# A nanobody on the greasy face of a plant Bet v I-like protein

The target is a Bet v I/Major latex protein domain-containing protein from fabids, a large group of flowering plants. The family takes its name from the major birch pollen allergen. The binder, a nanobody, covers a broad surface of strands and helices that is rich in leucine, isoleucine and aromatic side chains, with a few charged residues around it.

Target sequence: MALKGKLESVLELKSSPEKFLNPWKEQAHQVPNHSPTNIQGVHVHEGDWVTAGSIKVWNYTIDGRAEVFKEKIVFDDEKKILSIVGLEGDLFKIYKVYTVSWELKPKSQGSLAKVTL

Starting nanobody: QVQLVESGGGPVEAGGSLRLSCAASGRISSSTALAWFRQAPGKEREFLSVLNELFDLTSIADSVKGRFTMSRDPAKITVYLQMNGLKPEDTAVYYCAAGLFLFGLLFLFGDRGYDWGQGTQVTVSS

Predicted starting complex, target first:
Amino acid sequence: MALKGKLESVLELKSSPEKFLNPWKEQAHQVPNHSPTNIQGVHVHEGDWVTAGSIKVWNYTIDGRAEVFKEKIVFDDEKKILSIVGLEGDLFKIYKVYTVSWELKPKSQGSLAKVTL
Amino acid sequence: QVQLVESGGGPVEAGGSLRLSCAASGRISSSTALAWFRQAPGKEREFLSVLNELFDLTSIADSVKGRFTMSRDPAKITVYLQMNGLKPEDTAVYYCAAGLFLFGLLFLFGDRGYDWGQGTQVTVSS
Repeated sequence: MALKGKLESVLELKSSPEKFLNPWKEQAHQVPNHSPTNIQGVHVHEGDWVTAGSIKVWNYTIDGRAEVFKEKIVFDDEKKILSIVGLEGDLFKIYKVYTVSWELKPKSQGSLAKVTL
Repeated sequence: QVQLVESGGGPVEAGGSLRLSCAASGRISSSTALAWFRQAPGKEREFLSVLNELFDLTSIADSVKGRFTMSRDPAKITVYLQMNGLKPEDTAVYYCAAGLFLFGLLFLFGDRGYDWGQGTQVTVSS
């Protein structure tokens, strides 16, 4: 049983920053189509699918248990940092705060991503 | 459920190389993240590398960057970990894992939400 507190990692991506971020930023409704066994759905609680600050609720299955996660996207356009800010859900039985931040910088082929949890 | 079988571990001299294989089967899709972890005696499980082709995700931990390379057989669901320049501190049980890619890699670097293989022992002698 390993508890991961603050985690920072650098990932090499084949895609541009925009192509990688767009599913999370504007196309969350398509994500369940890519993992239907584990993600039963996602719904807009407040706002819409494209506006930063809109609130989405995810229904997913992990370790054989159905769980719920409510989040919003925060985008720092100046620094090109996308953050998924957890608001409510089963993750908070384990974590006091849950925010996943992506900082992306383009490369000649693909991009370099810094992810912080 | 994803079933994972690791192979290719064993004893090796320092400076040597090994290639680990992981055969994956079961409910696997292009959205599945396939990863390698290791656990040295008395230590926490350490993330080494991850690959997911749908999101063009590849990563390797800084501790092994330049020495370890993860790859996949395009014809089947088999992933490899090529380990070069092995050192005694690389001695560990190496695990293949299949992870849920959710909420921007929510579970990718932790040990929750993975299906795990039984592991293969790598022992690097000085």

Residues are numbered sequentially along each chain shown, not by an antibody scheme. Every structure and every verdict on binding below comes from a prediction model's judgement of each variant's interface; nothing was measured.

In the starting design, CDR3 did most of the work. Its Leu102, Phe103 and Phe107 lay along the target's Ile39, Trp58, Tyr60 and Ile62, while Arg112 formed salt bridges with the target's Asp63 and Glu67. CDR2 covered the target's Leu11, Leu13, Lys14, Phe20 and Trp24. Each trial below changed the working design, meaning the best one so far.

## CDR3 along the strands

The first trial was F109L/G110W/G113Y. Phe109 had rested on the target's Leu7, Ser9 and Leu11, Gly110 had no lasting contact, and the backbone of Gly113 had hydrogen-bonded to Asp63. The model saw no real difference in binding, so the working design stayed as it was. Leu109 moved to the target's Leu3, Tyr95 and Leu117, Trp110 still touched nothing steadily, and Tyr113 lost the bond to Asp63. One set of hydrophobic contacts probably stood in for another.

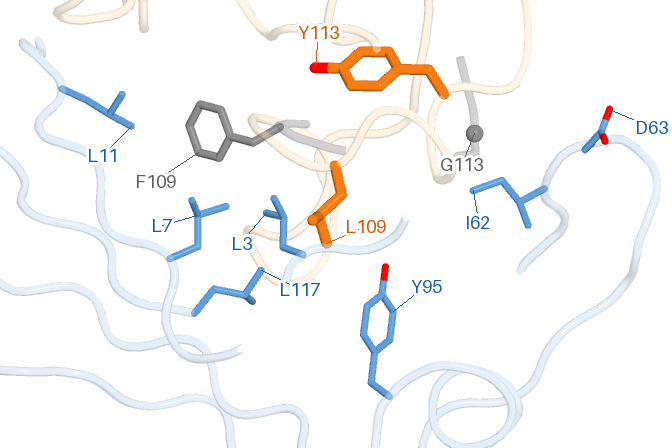
F109L and G113Y near the target's Leu7, Leu11, Asp63 and Leu117, with old side chains in gray, new ones in orange and target residues in blue. Each close-up shows one of several predicted models, with close polar atoms joined by dashes; some don't hold up in repeat predictions, and the text doesn't count them.

Next came L102I/L106V/G110V. Leu102 had sat against the target's Ile39 and Tyr60; Leu106 had met Leu91, with a backbone hydrogen bond to Tyr98; Gly110 was again idle. Predicted binding was about level, and the changes were not carried forward. Ile102 now touched Trp24 and Ile39, Val106 touched Val100 but lost its earlier contacts, and Val110 reached nothing. All the new side chains are hydrophobic, which may be why so little changed.

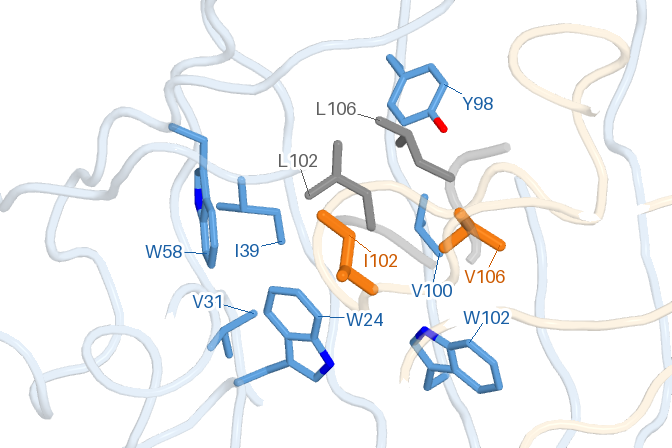
L102I and L106V near the target's Trp24, Ile39, Tyr98 and Val100.

The following trial was S59L/L102V/G104F/F107E. In the working design, Ser59 met the target's Leu11, Leu102 met Ile39 and Tyr60, Gly104 made only marginal contact, and Phe107 lay on Tyr60 and Ile62. Once more the model rated the variant much the same, and the working design stood. The binder shifted its pose: Phe104 settled on Trp58, Tyr60 and Phe69, Leu59 stayed on Leu11, Val102 met Trp24 and Ile39, and Glu107 hydrogen-bonded to Tyr95. The added aromatic contact may have offset the loss of Phe107, though the four changes cannot be separated.

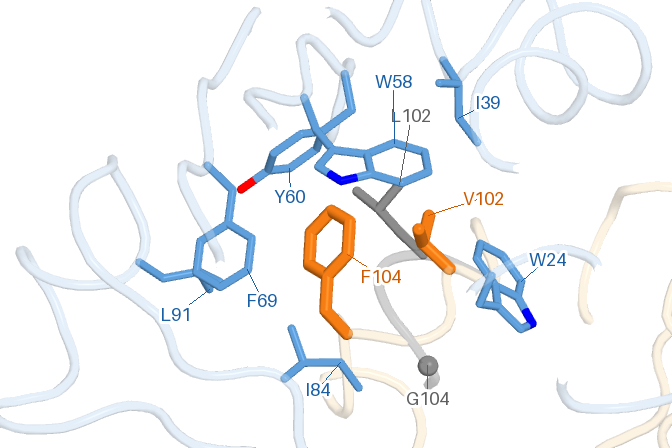
G104F and L102V near the target's Trp24, Ile39, Trp58, Tyr60 and Phe69.

## The aromatic patch under CDR2 and CDR3

F55G/F103V changed two phenylalanines. Phe55 had covered the target's Phe20 and Trp24, and Phe103 had covered Trp58, Tyr60 and Phe69. This variant is predicted to impair binding, and it was dropped. The model offered no placement it trusted, so no new contacts can be read. Both changes remove aromatic bulk facing aromatic residues, a likely cause, but their shares are unknown.

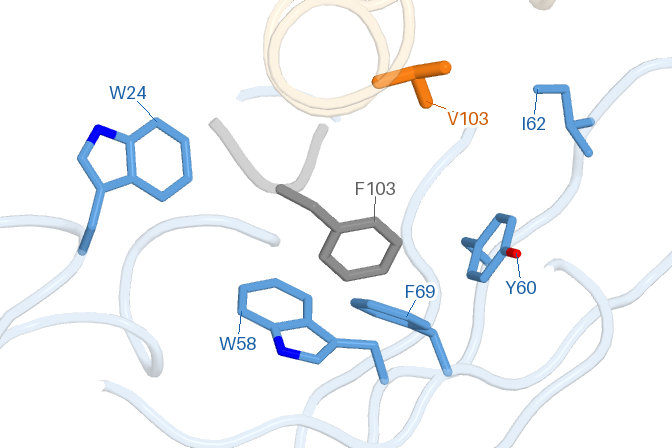
F103V, laid onto the earlier design's pose, near the target's Trp58, Tyr60 and Phe69.

R27L/L102N paired a residue at the rim with one in the patch. Arg27 had little more than brushed the target's Thr37, while Leu102 lay on Ile39 and Tyr60. By the model, the variant is less likely to bind, and the working design was kept. Its placement was again unreliable. Asparagine is polar and probably sits poorly among these hydrophobic neighbors, although R27L could have contributed.

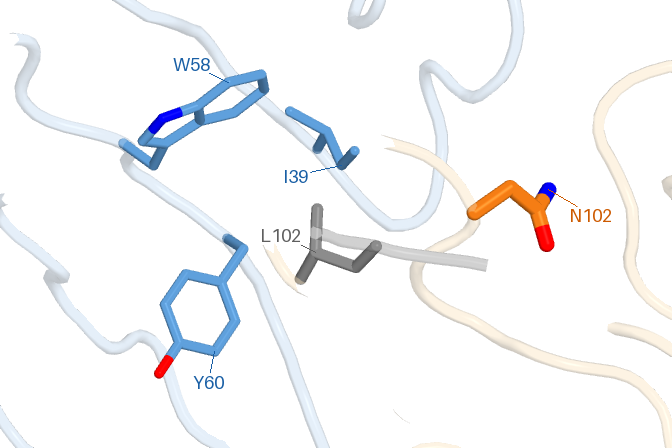
L102N near the target's Ile39, Trp58 and Tyr60.

## CDR2 and its CDR3 neighbors

Then came L54Y/L105F/G110S. Leu54 had rested on the target's His34, Leu105 had slight contact with Leu117, and Gly110 had none that lasted. The trio is predicted to improve binding and became the working design. Yet Tyr54 and Ser110 made no steady contact, and Phe105 merely skimmed Tyr98, so the contacts do not explain the gain.

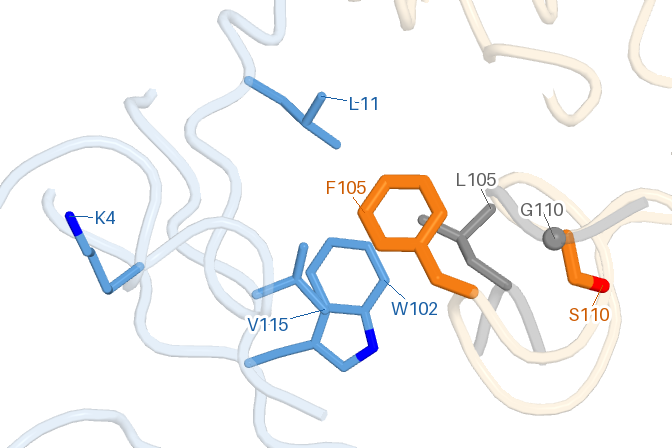
L105F and G110S near the target's Leu11, Trp102 and Val115.

R27S/F55Y/L57S/S59Y was tried on that design. Arg27 touched the target's Thr37; Phe55 lay on Phe20 and Pro23, with a backbone hydrogen bond to Ser15; Leu57 sat on Leu11 and Leu13; and Ser59 sat on Leu11. The model expects weaker binding, so none of the four was kept. No dependable pose emerged. Swapping Leu57 for a small polar serine probably gave up hydrophobic contact, but it was one change among four.

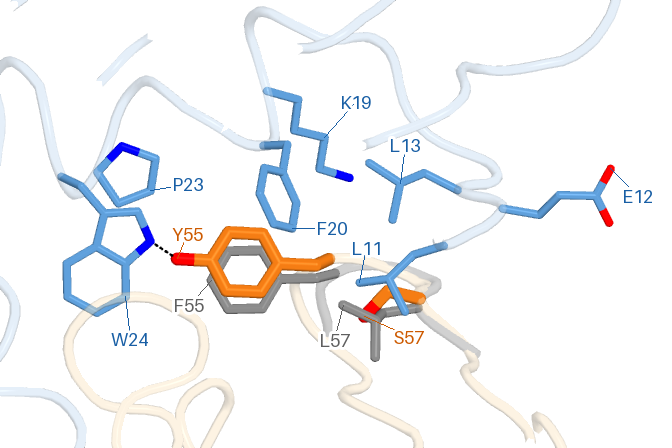
F55Y and L57S near the target's Leu11, Leu13, Phe20 and Pro23.

D56G/L102F followed. Asp56 lay against the target's Lys14 and shared a backbone-to-backbone hydrogen bond with it, while Leu102 now touched Trp24, Ile39, Trp58 and Tyr60. Predicted binding worsened, and the working design was retained. With no reliable pose, the contacts cannot say why, or which change was responsible.

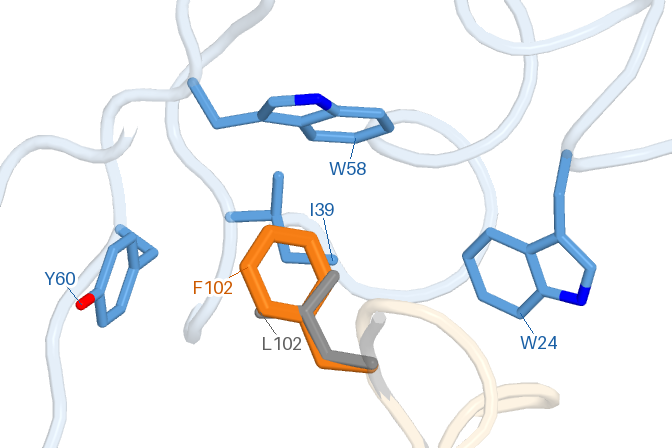
L102F near the target's Trp24, Ile39, Trp58 and Tyr60.

F55Y/F103Y/R112K kept the general character of each residue. Phe55 and Phe103 still covered the hydrophobic neighbors described above, and Arg112 lay on the target's Ile62 and Ile94 with a salt bridge to Glu67. Even so, the variant is less likely to bind, by the model, and was set aside without a trustworthy pose. Each tyrosine adds a polar hydroxyl to largely hydrophobic surroundings, a plausible cost, though R112K may also have mattered.

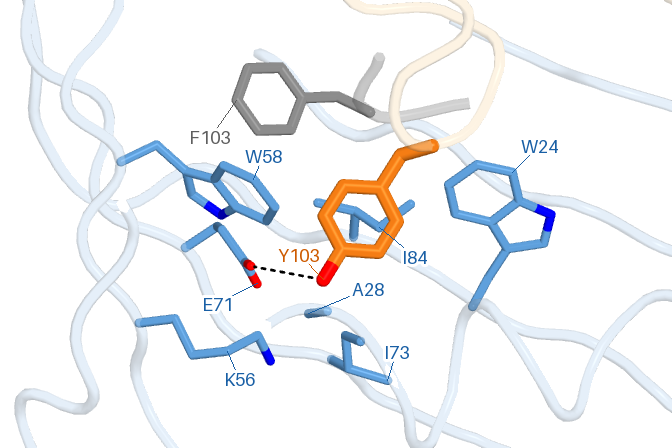
F103Y near the target's Trp24, Trp58 and Ile84.

## The middle and end of CDR3

S59L/L102F/G104F brought back three positions. Ser59 touched the target's Leu11, Leu102 touched Trp24, Ile39, Trp58 and Tyr60, and Gly104 had no steady partner. The model predicts a large improvement in binding, and all three changes were carried forward. The pose shifted: Phe102 lay on Trp24, Val31, Ile39 and Trp58, Leu59 stayed on Leu11, and Phe104 lightly met Leu11 and Trp102. Tyr54 also gained contact with Lys19, including a backbone hydrogen bond. Added hydrophobic bulk probably suits this surface, but the credit belongs to the set: L102F had already appeared in a weaker variant.

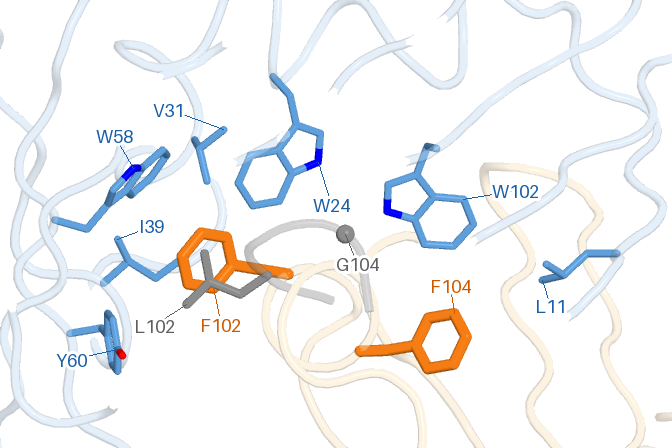
L102F and G104F near the target's Trp24, Val31, Ile39, Trp58 and Trp102.

F101L/F109Y/G113R came next. Phe101 rested on the target's Phe20, Phe109 on Leu7 and Ser9, and the backbone of Gly113 was hydrogen-bonded to Asp63. Predicted binding fell sharply, and the working design was left alone. The model found no pose it could stand behind. Arginine's positive charge should suit Asp63, so charge is an unlikely culprit; which change did the harm remains open.

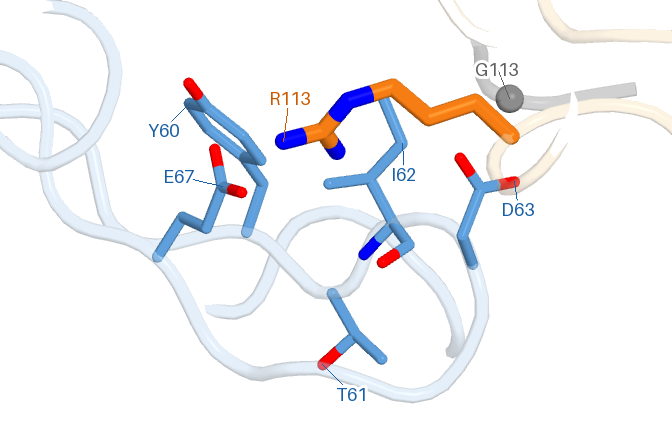
G113R, laid onto the earlier design's pose, near the target's Ile62, Asp63 and Glu67.

## The edge at His34 and Lys14

S31N/D56G worked at the rim. Ser31 made slight contact with the target's Ser35, and Asp56 still had its contact and backbone hydrogen bond with Lys14. The pair is predicted to improve binding and joined the working design. Asn31's side chain hydrogen-bonded to the backbone of His34, and the residue also hydrogen-bonded with Ser35. Gly56 kept the backbone bond to Lys14. Asparagine's longer polar side chain probably helped, while the earlier failure of D56G alongside L102F shows how much the surrounding design matters.

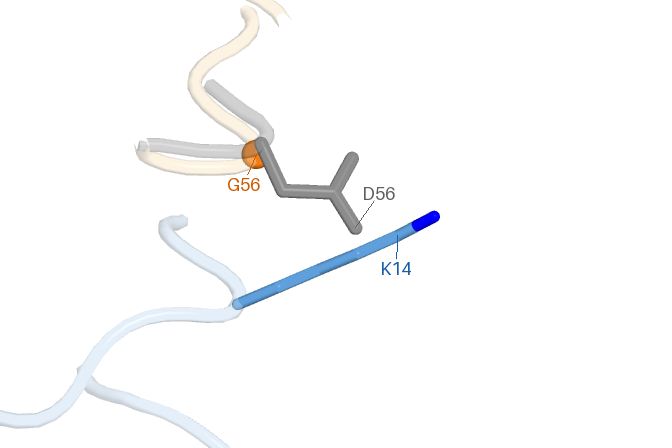
D56G beside the target's Lys14.

N31D/Y114F then altered that new contact. Asn31 held its hydrogen bonds to His34 and Ser35, and Tyr114 had a faint contact with Asp63. The model predicts much weaker binding, so Asn31 and Tyr114 stayed. Asp31 lay against His34 without either hydrogen bond, and Phe114 had no steady contact. Losing those bonds is a likely reason, although Y114F came along too.

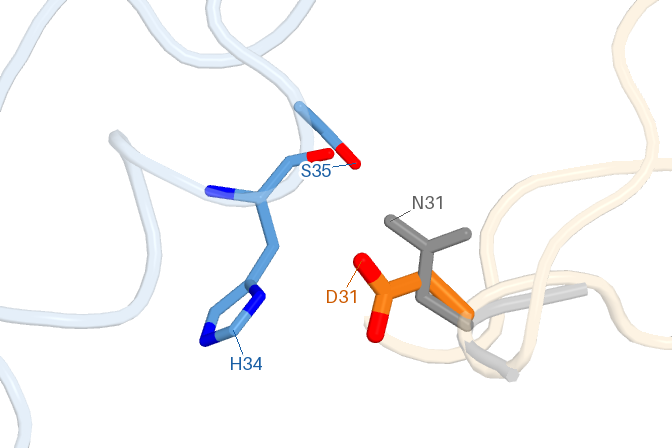
N31D beside the target's His34 and Ser35.

## CDR2 and the residues behind it

A33P/L34Y/N52I/T58N mostly changed residues away from the target. Ala33, Leu34 and Asn52 had no steady contact, while Thr58 shared a backbone-to-backbone hydrogen bond with the target's Glu12. The model judged the variant more likely to bind, and it became the working design. The first three positions still touched nothing steadily, and Asn58 lost the hydrogen bond. Elsewhere, Phe101 gained Pro23, Phe103 gained Ile39 and Phe105 gained Leu21. The effect may be indirect; the changed residues' own contacts do not explain it.

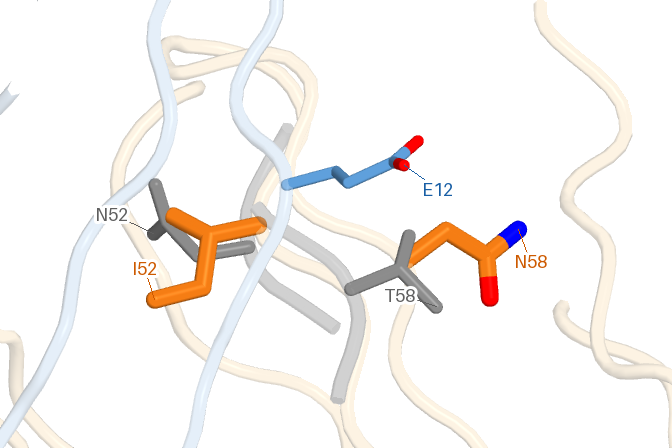
T58N and N52I near the target's Glu12.

R27K/F55E/L57P returned to the contact face of CDR2. Arg27 skimmed the stretch from His34 to Thr37; Phe55 covered the target's Ser15, Lys19 and Phe20, with backbone hydrogen bonds to Lys14 and Ser15; and Leu57 lay on Leu11 and Leu13. Binding is predicted to suffer, and the changes were discarded. Glu55 touched only Lys14, Pro57 barely reached Glu12, and Lys27 found no steady contact. Glutamate's charge may suit lysine, but it probably cannot replace the lost hydrophobic contact.

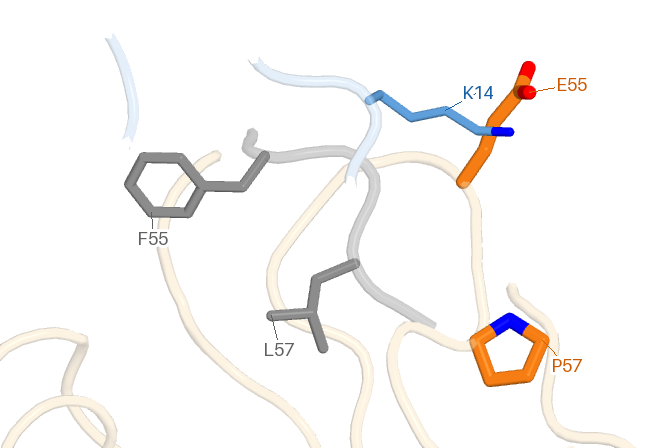
F55E and L57P near the target's Lys14, with the old binder laid onto the new pose.

The best design overall is therefore the one that gained A33P/L34Y/N52I/T58N, on top of the changes carried forward earlier. It is predicted to bind far better than the start.

Final nanobody: QVQLVESGGGPVEAGGSLRLSCAASGRISSNTPYAWFRQAPGKEREFLSVLIEYFGLNLIADSVKGRFTMSRDPAKITVYLQMNGLKPEDTAVYYCAAGLFFFFFLFLFSDRGYDWGQGTQVTVSS

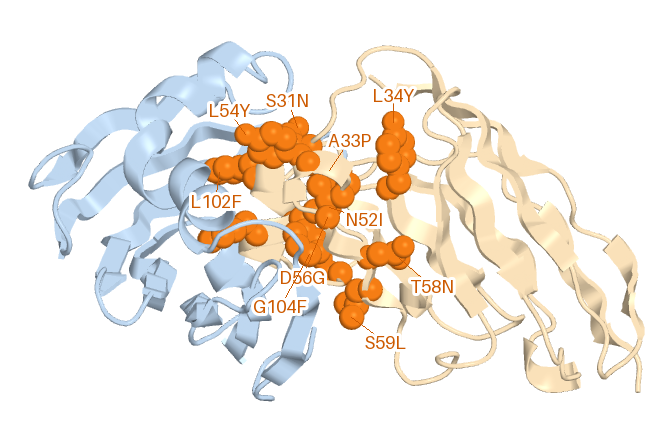
The whole final complex, with the target in pale blue, the binder in pale orange and the side chains that differ from the start as orange spheres.

## What this target wants from a binder

The predictions favor a hydrophobic, largely aromatic CDR3. In the final model, Phe102 sits among the target's Trp24, Val31, Ile39, Trp58 and Tyr60, and Phe105 among Phe20, Leu21, Trp24, Leu82, Ile84 and Trp102. Position 102 tolerated isoleucine and valine, but asparagine appeared only in a weaker variant. Phenylalanine there paid off in one combination and not in another. At 103, phenylalanine is the safest choice, since valine and tyrosine both came with losses.

In CDR2, the predictions favor phenylalanine at 55 and leucine at 57, facing Phe20 and the Leu11/Leu13 pair. Every replacement tried at either position came in a weaker variant, always with other changes. Glycine at 56 can keep the backbone bond to Lys14, and asparagine at 31 suits the polar edge at His34 and Ser35, where aspartate looks risky.

At the far end, Arg112 pairs with the acidic Asp63 and Glu67, and Gly113 adds a backbone hydrogen bond to Asp63. Tyrosine at 113 was tolerated in one combination, while arginine appeared in a much weaker one. The main things to avoid are polar or shrunken side chains in the hydrophobic center and the loss of hydrogen bonds at the rim. Because most changes arrived in groups, these are leanings rather than rules.